Substitutions in a minibinder against a DUF2007 domain-containing protein

The target was a DUF2007 domain-containing protein from Flavobacteriaceae.

Target sequence: MTDSNFIKVYTGNFAVVKRIAIELNALDINPIIKDQSESAILGGFGGTLAPDFQEVFVHEDELERATEIINKVTKELKS

Starting binder sequence: SELLEKLLEILEKAIEHFKRKKEEAKKAGDIEKAIYYARMYENFKLFYRWAKNGAIKEENAQFYYDFALEFLNQ

Backbone model:
């Protein structure tokens, strides 16, 4: 069961998720990104993207490092 | 850097693109598209702010650039 060890670490807007993914990739962390529109809208406008409802998952072994990145990015949003 | 300047330029174009699309959708009465384009407009303004404030590392700028270019075709 390869998916059972992936943990959701962030849900939010498209831009923040993209930045988080890029910064995680720089650490060789390859997150799984899920677009909530698939389950809620089933191809509404744009059909392929729900800009404010994207989810980021990482492997449990990557959780601490991923959380540090996410906290940094989200802190900059509030600052 | 030249790459960061290119990124700022493409982000400005993306921001203007989605602002225009938002207004066109509002004028047409297409509320769902207007909401989508308004969200993309705000998201690309956030990318621009990060690029402007030095939050985007030079080594990552190409990824943001290529990404923004994909959305200009919407």
């Amino acid at each position: 069961m390869t998916d059972s060890n992936f943990i959701k670490v962030y849900t939010g807007n498209f831009a923040v998720v993209k930045r988080i993914a890029i910064e995680l990739n720089a650490l060789d962390i390859n997150p799984i990104i899920k677009d909530q529109s698939e389950s809620a809208i089933l191809g509404g406008f744009g059909g392929t993207l729900a800009p404010d409802f994207q989810e980021v998952f990482v492997h449990e072994d990557e959780l601490e490092r991923a959380t540090e990145i996410i906290n940094k990015v989200t802190k900059e949003l509030k600052s | 850097s030249e790459l960061l300047e290119k990124l700022l330029e493409i982000l400005e174009k993306a921001i203007e693109h989605f602002k225009r699309k938002k207004e066109e959708a509002k004028k047409a009465g297409d509320i769902e598209k207007a909401i989508y384009y308004a969200r993309m407009y705000e998201n690309f303004k956030l990318f621009y702010r990060w690029a402007k404030n030095g939050a985007i590392k030079e080594e990552n700028a190409q990824f943001y650039y290529d990404f923004a270019l994909e959305f200009l075709n919407q």

All structures and binding outcomes described here were computed predictions, and none was measured experimentally.

(1) The substitution F63E replaced a phenylalanine in binder helix 3 that lay against target I22. The change was predicted to help binding, and the mutant became the best design so far. E63 still touched I22, while binder Y36 gained a hydrogen bond to the target backbone at T48, and binder N43 and F44 gained contacts with target N13 and F14, respectively. The glutamate may have suited the positive charge of nearby target K18, although no salt bridge appeared.

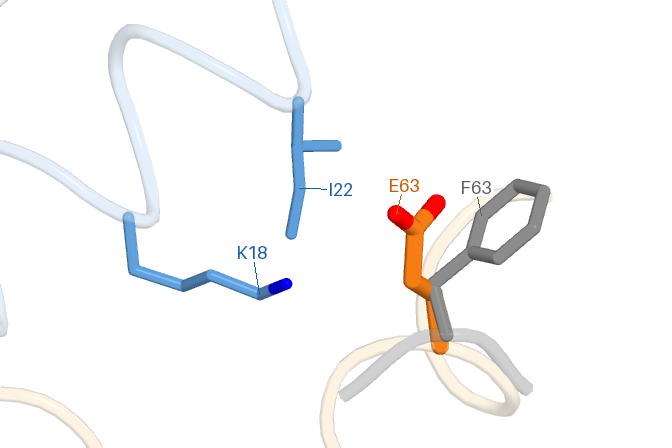
F63E beside target K18 and I22, with the old side chain in gray, the new one in orange and target residues in blue. These views use one predicted model apiece and draw its polar contacts as dashes; the text follows the consensus of the predictions, so the two can differ.

(2) M40F, L46E and F47E altered helix 2, where M40 had touched target F14 and P51, L46 target A15 and L77, and F47 target F14, A15 and K18. Against the best design so far, this mutant lost heavily on predicted affinity and was dropped. It could not be placed reliably on the target. Burying carboxylates against a largely nonpolar surface was a plausible cause, though no single substitution could be blamed.

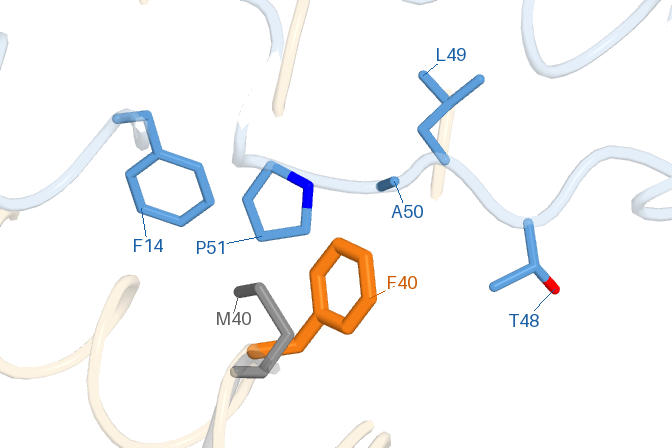
M40F with target F14, T48, L49, A50 and P51.

(3) R49K exchanged basic residues at a helix 2 position that had no persistent target contact. The mutant was predicted to bind about as well and was not kept. K49 only grazed target S79, and binder Y36 lost its hydrogen bond to target T48. Conserving the charge at a peripheral site probably changed little.

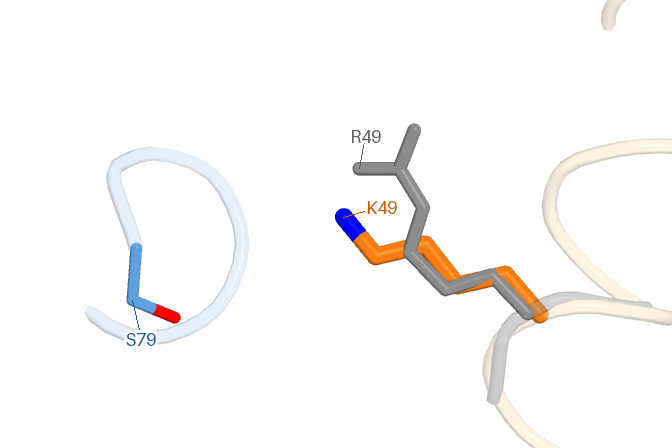
R49K with target S79.

(4) R39N, F44L and F47Y were combined in helix 2. R39 had touched target P51 and formed a salt bridge with target D52, F44 had touched target F14, and F47 had covered target F14, A15 and K18. Together they produced looser predicted binding and were discarded. N39 merely brushed target F14, L44 made no lasting contact, and Y47 touched only target A15, hydrogen bonding to its backbone. Binder N43 lost its own bond to that backbone. Thinner packing around target F14 and the rearranged polar contacts may both have contributed.

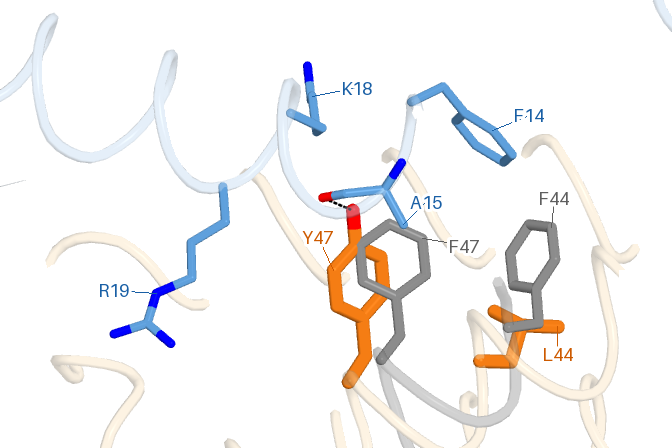
F47Y and F44L with target F14, A15, K18 and R19.

(5) N43L replaced a helix 2 asparagine that nestled against target N13, F14 and A15 and hydrogen bonded to the backbone of F14 and A15. Following this substitution, the binder was predicted to bind far more weakly, so N43 stayed. No dependable bound arrangement emerged. Leucine is similar in size but lacks the amide, which suggested that the backbone hydrogen bonds anchored the interface.

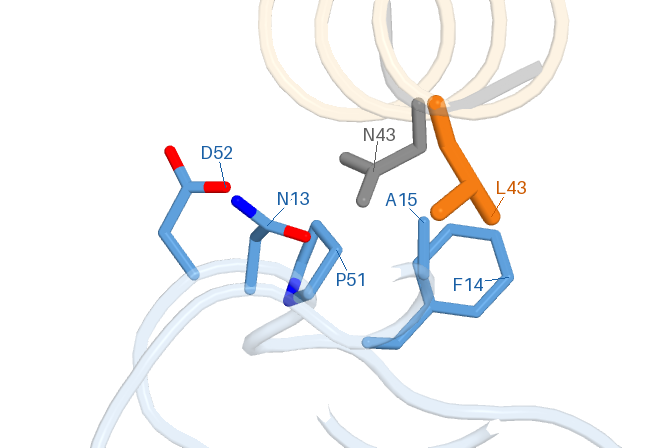
N43L, overlaid on the earlier design's pose, with target N13, F14, A15, P51 and D52.

(6) L46F enlarged a helix 2 residue that rested on target A15 and L77. The modelled interaction lost strength against the best design so far, and leucine was retained. F46 reached the same partners, while binder Y36 lost its hydrogen bond to target T48. The ring may have fitted less comfortably, but the contacts gave no clear explanation.

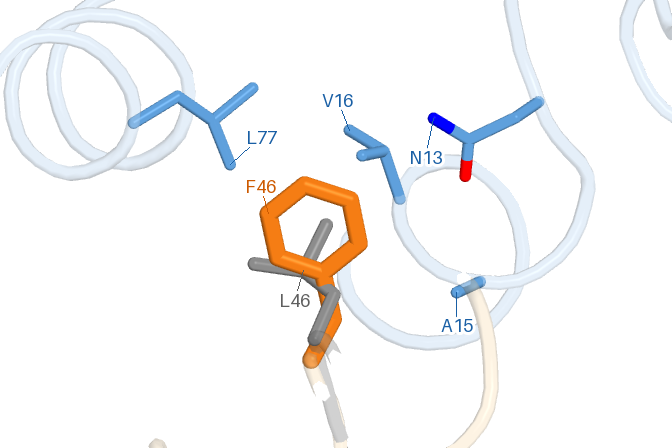
L46F with target N13, A15, V16 and L77.

(7) N43D was combined with Y64L and F67K in helix 3. N43 had bonded to the target backbone, Y64 had touched target R19 and I22, and F67 target F14 and K18. The changes severely hurt predicted binding and were rejected. The binder's position on the target became uncertain. Aspartate cannot donate hydrogen bonds as asparagine does, and K67 might have repelled target K18, but these effects were not separated.

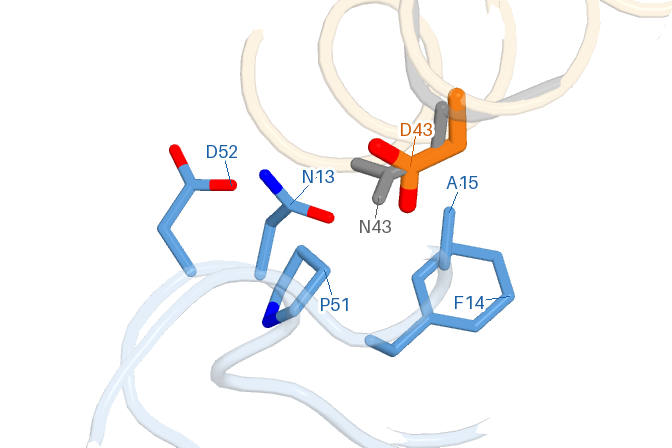
N43D, overlaid on the earlier design's pose, with target N13, F14, A15, P51 and D52.

(8) F47N put a small amide in place of the helix 2 ring that contacted target F14, A15 and K18. Against the best design so far, the mutant lost by a wide margin on predicted affinity and was set aside. No trustworthy complex was obtained. Position 47 appeared to need a hydrophobic side chain to cover this patch.

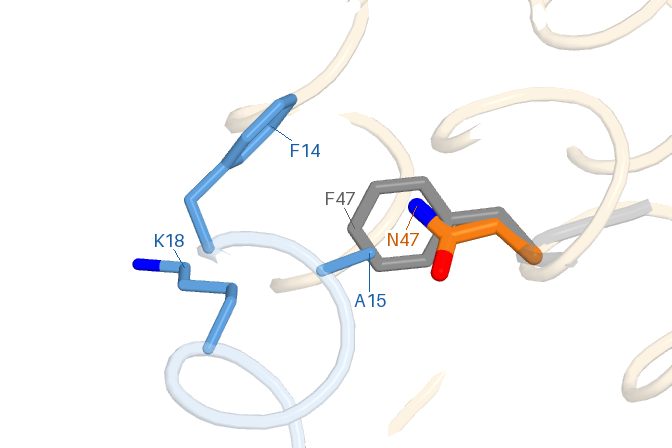
F47N with target F14, A15 and K18.

(9) F47D replaced the same ring, over target F14, A15 and K18, with a carboxylate. The mutant was predicted to bind far worse, and F47 remained. Again the binder found no well-defined placement. Any attraction to target K18 presumably failed to repay the lost packing and the cost of removing water from a charge.

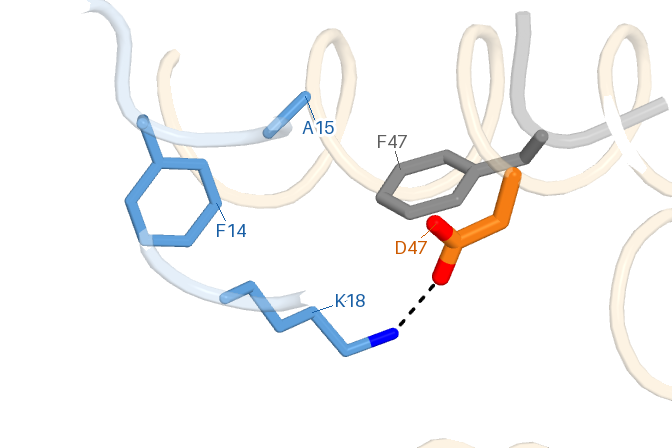
F47D with target F14, A15 and K18.

(10) R39Q, N43F and W50Y spanned helix 2. R39 had paired with target D52, N43 had bonded to the target backbone, and W50 had lain across target A15, V16, R19 and L77. Compared with the best design so far, they produced much looser predicted binding and were not adopted. The model was too uncertain to assign contacts. Loss of the N43 amide could have sufficed, as N43L suggested, so the effects of the other substitutions remained unknown.

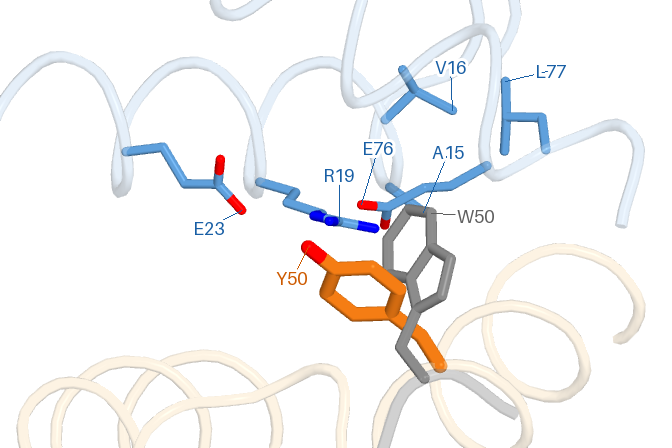
W50Y, overlaid on the earlier design's pose, with target A15, V16, R19, E23, E76 and L77.

(11) N60W enlarged a helix 3 residue that touched target I22. Following the substitution, the binder was predicted to bind about as strongly as before, and N60 was kept. W60 spread over target I22, E23 and A26, while binder Y36 lost its hydrogen bond to target T48. There was apparently room for a large ring here, but little net benefit.

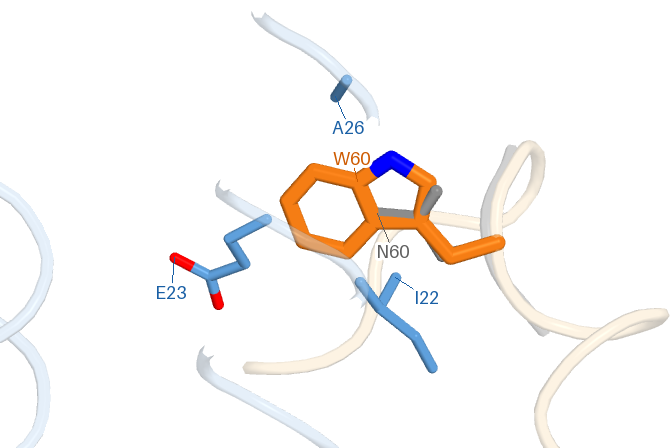
N60W with target I22, E23 and A26.

(12) Y41E changed a helix 2 residue that made no consistent contact with the target. The modelled interaction gained strength, and this mutant became the best design so far. E41 did not engage the target either, but binder F71 gained contact with target L49, and binder Y36 lost its bond to target T48. The effect was presumably indirect, perhaps through helix packing or overall charge.

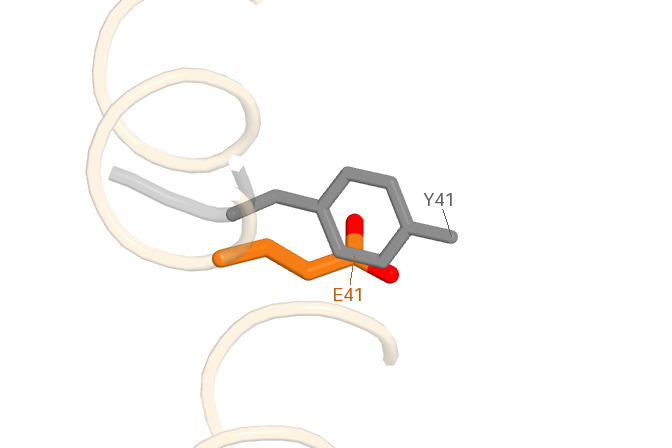
Y41E, with no target residue close enough to be drawn.

(13) Y37R and F47W were paired in helix 2, where Y37 had no regular target partner and F47 touched target F14, A15 and K18. The change was roughly neutral for predicted binding and was not carried forward. R37 stayed clear of the target, while W47 kept the old contacts and hydrogen bonded to the backbone of target A15. Binder W50 reached target V73, but binder N43 lost its backbone hydrogen bonds. Gains and losses may have cancelled.

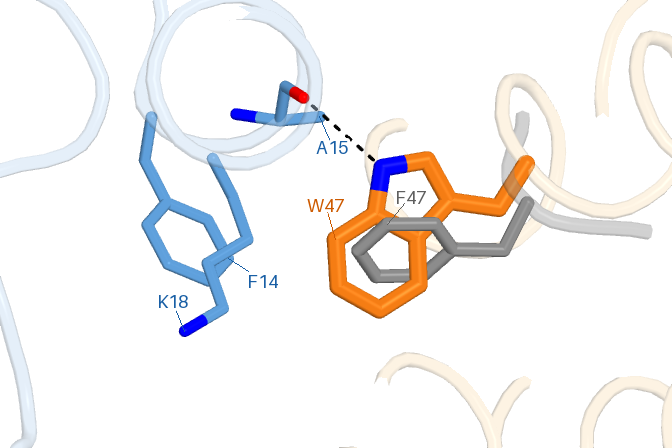
F47W with target F14, A15 and K18.

(14) R39S and F67L shortened side chains in helices 2 and 3. R39 had touched target P51 and formed a salt bridge with target D52, and F67 had leaned on target F14 and K18. Against the best design so far, the mutant won on predicted affinity and took its place. S39 still touched P51 and now hydrogen bonded to D52, and L67 kept the ring's partners, although binder Y36 lost a contact with target F45. Smaller residues seemed sufficient at both sites, but neither could be credited alone.

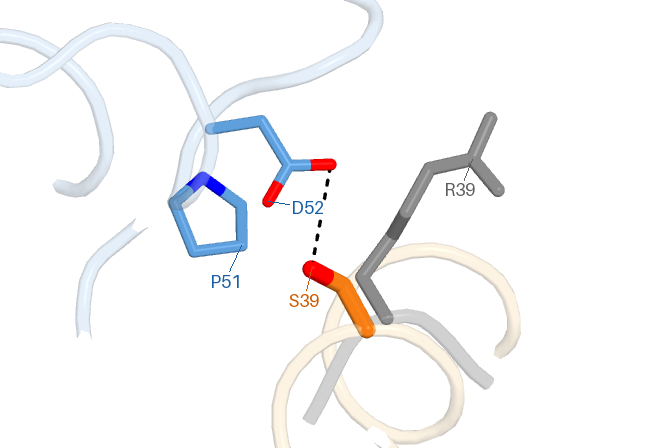
R39S with target P51 and D52.

(15) N60I introduced a branched hydrophobic residue where helix 3 met target I22. The mutant was predicted to bind far worse and was discarded. I60 still touched I22, so the contacts did not explain the loss. Since tryptophan had been tolerated in an earlier design, branching near the backbone was a likelier cause than bulk or hydrophobicity.

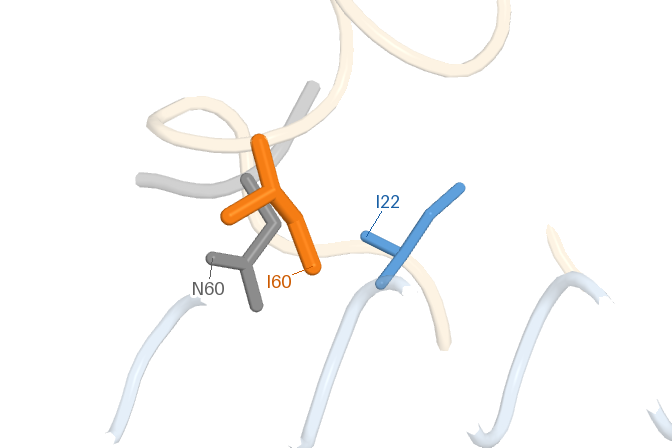
N60I with target I22.

(16) Y36W and F47L in helix 2 were combined with F71L in helix 3. Y36 had touched target P51, F47 target F14, A15 and K18, and F71 target F14. Compared with the best design so far, they produced tighter predicted binding and were kept. W36 lay against target G44 and P51 and hydrogen bonded to the backbone of target L49. L47 touched only target A15, and L71 stayed on target F14. Binder M40 gained contact with target L49, and new hydrogen bonds joined binder N43 to target D52 and binder R49 to the backbone of target S79. The indole may have fitted the target loop better while the leucines preserved nonpolar cover, but their contributions were not isolated.

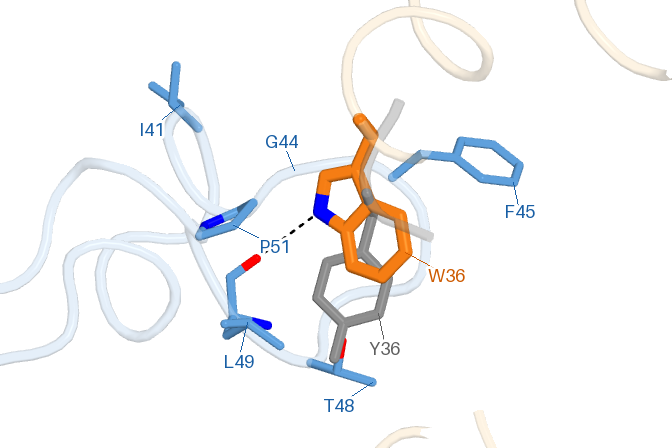
Y36W with target I41, G44, F45, T48, L49 and P51.

The best design overall carried Y36W, R39S, Y41E, F47L, F63E, F67L and F71L. It was predicted to bind far better than the starting binder, with a confidently modelled interface.

Final binder sequence: SELLEKLLEILEKAIEHFKRKKEEAKKAGDIEKAIWYASMEENFKLLYRWAKNGAIKEENAQEYYDLALELLNQ

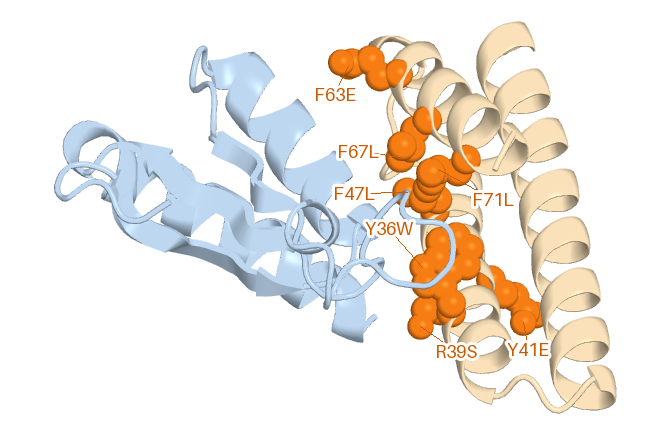
The whole final complex, with the target in pale blue, the binder in pale orange and side chains that differ from the start as orange spheres.

The predictions favored a polar anchor within a hydrophobic surround. Binder N43 bonded to the backbone of target F14 and A15, and every mutant lacking it fared far worse. Around it, binder M40, F44, L46, L47, L67 and L71 covered those same target residues, while binder W50 and Y64 lay along the target helix bearing R19. Position 47 favored a hydrophobic residue, with leucine or tryptophan accepted in place of phenylalanine alongside other substitutions, and position 46 favored leucine over phenylalanine. Facing the target loop around P51 and D52, binder W36 and S39 belonged to favorable combinations, and the salt bridge was dispensable. Glutamate helped on its own at binder positions 41 and 63. The predictions disfavored replacing N43, putting small polar or acidic residues at position 47, and placing isoleucine at position 60.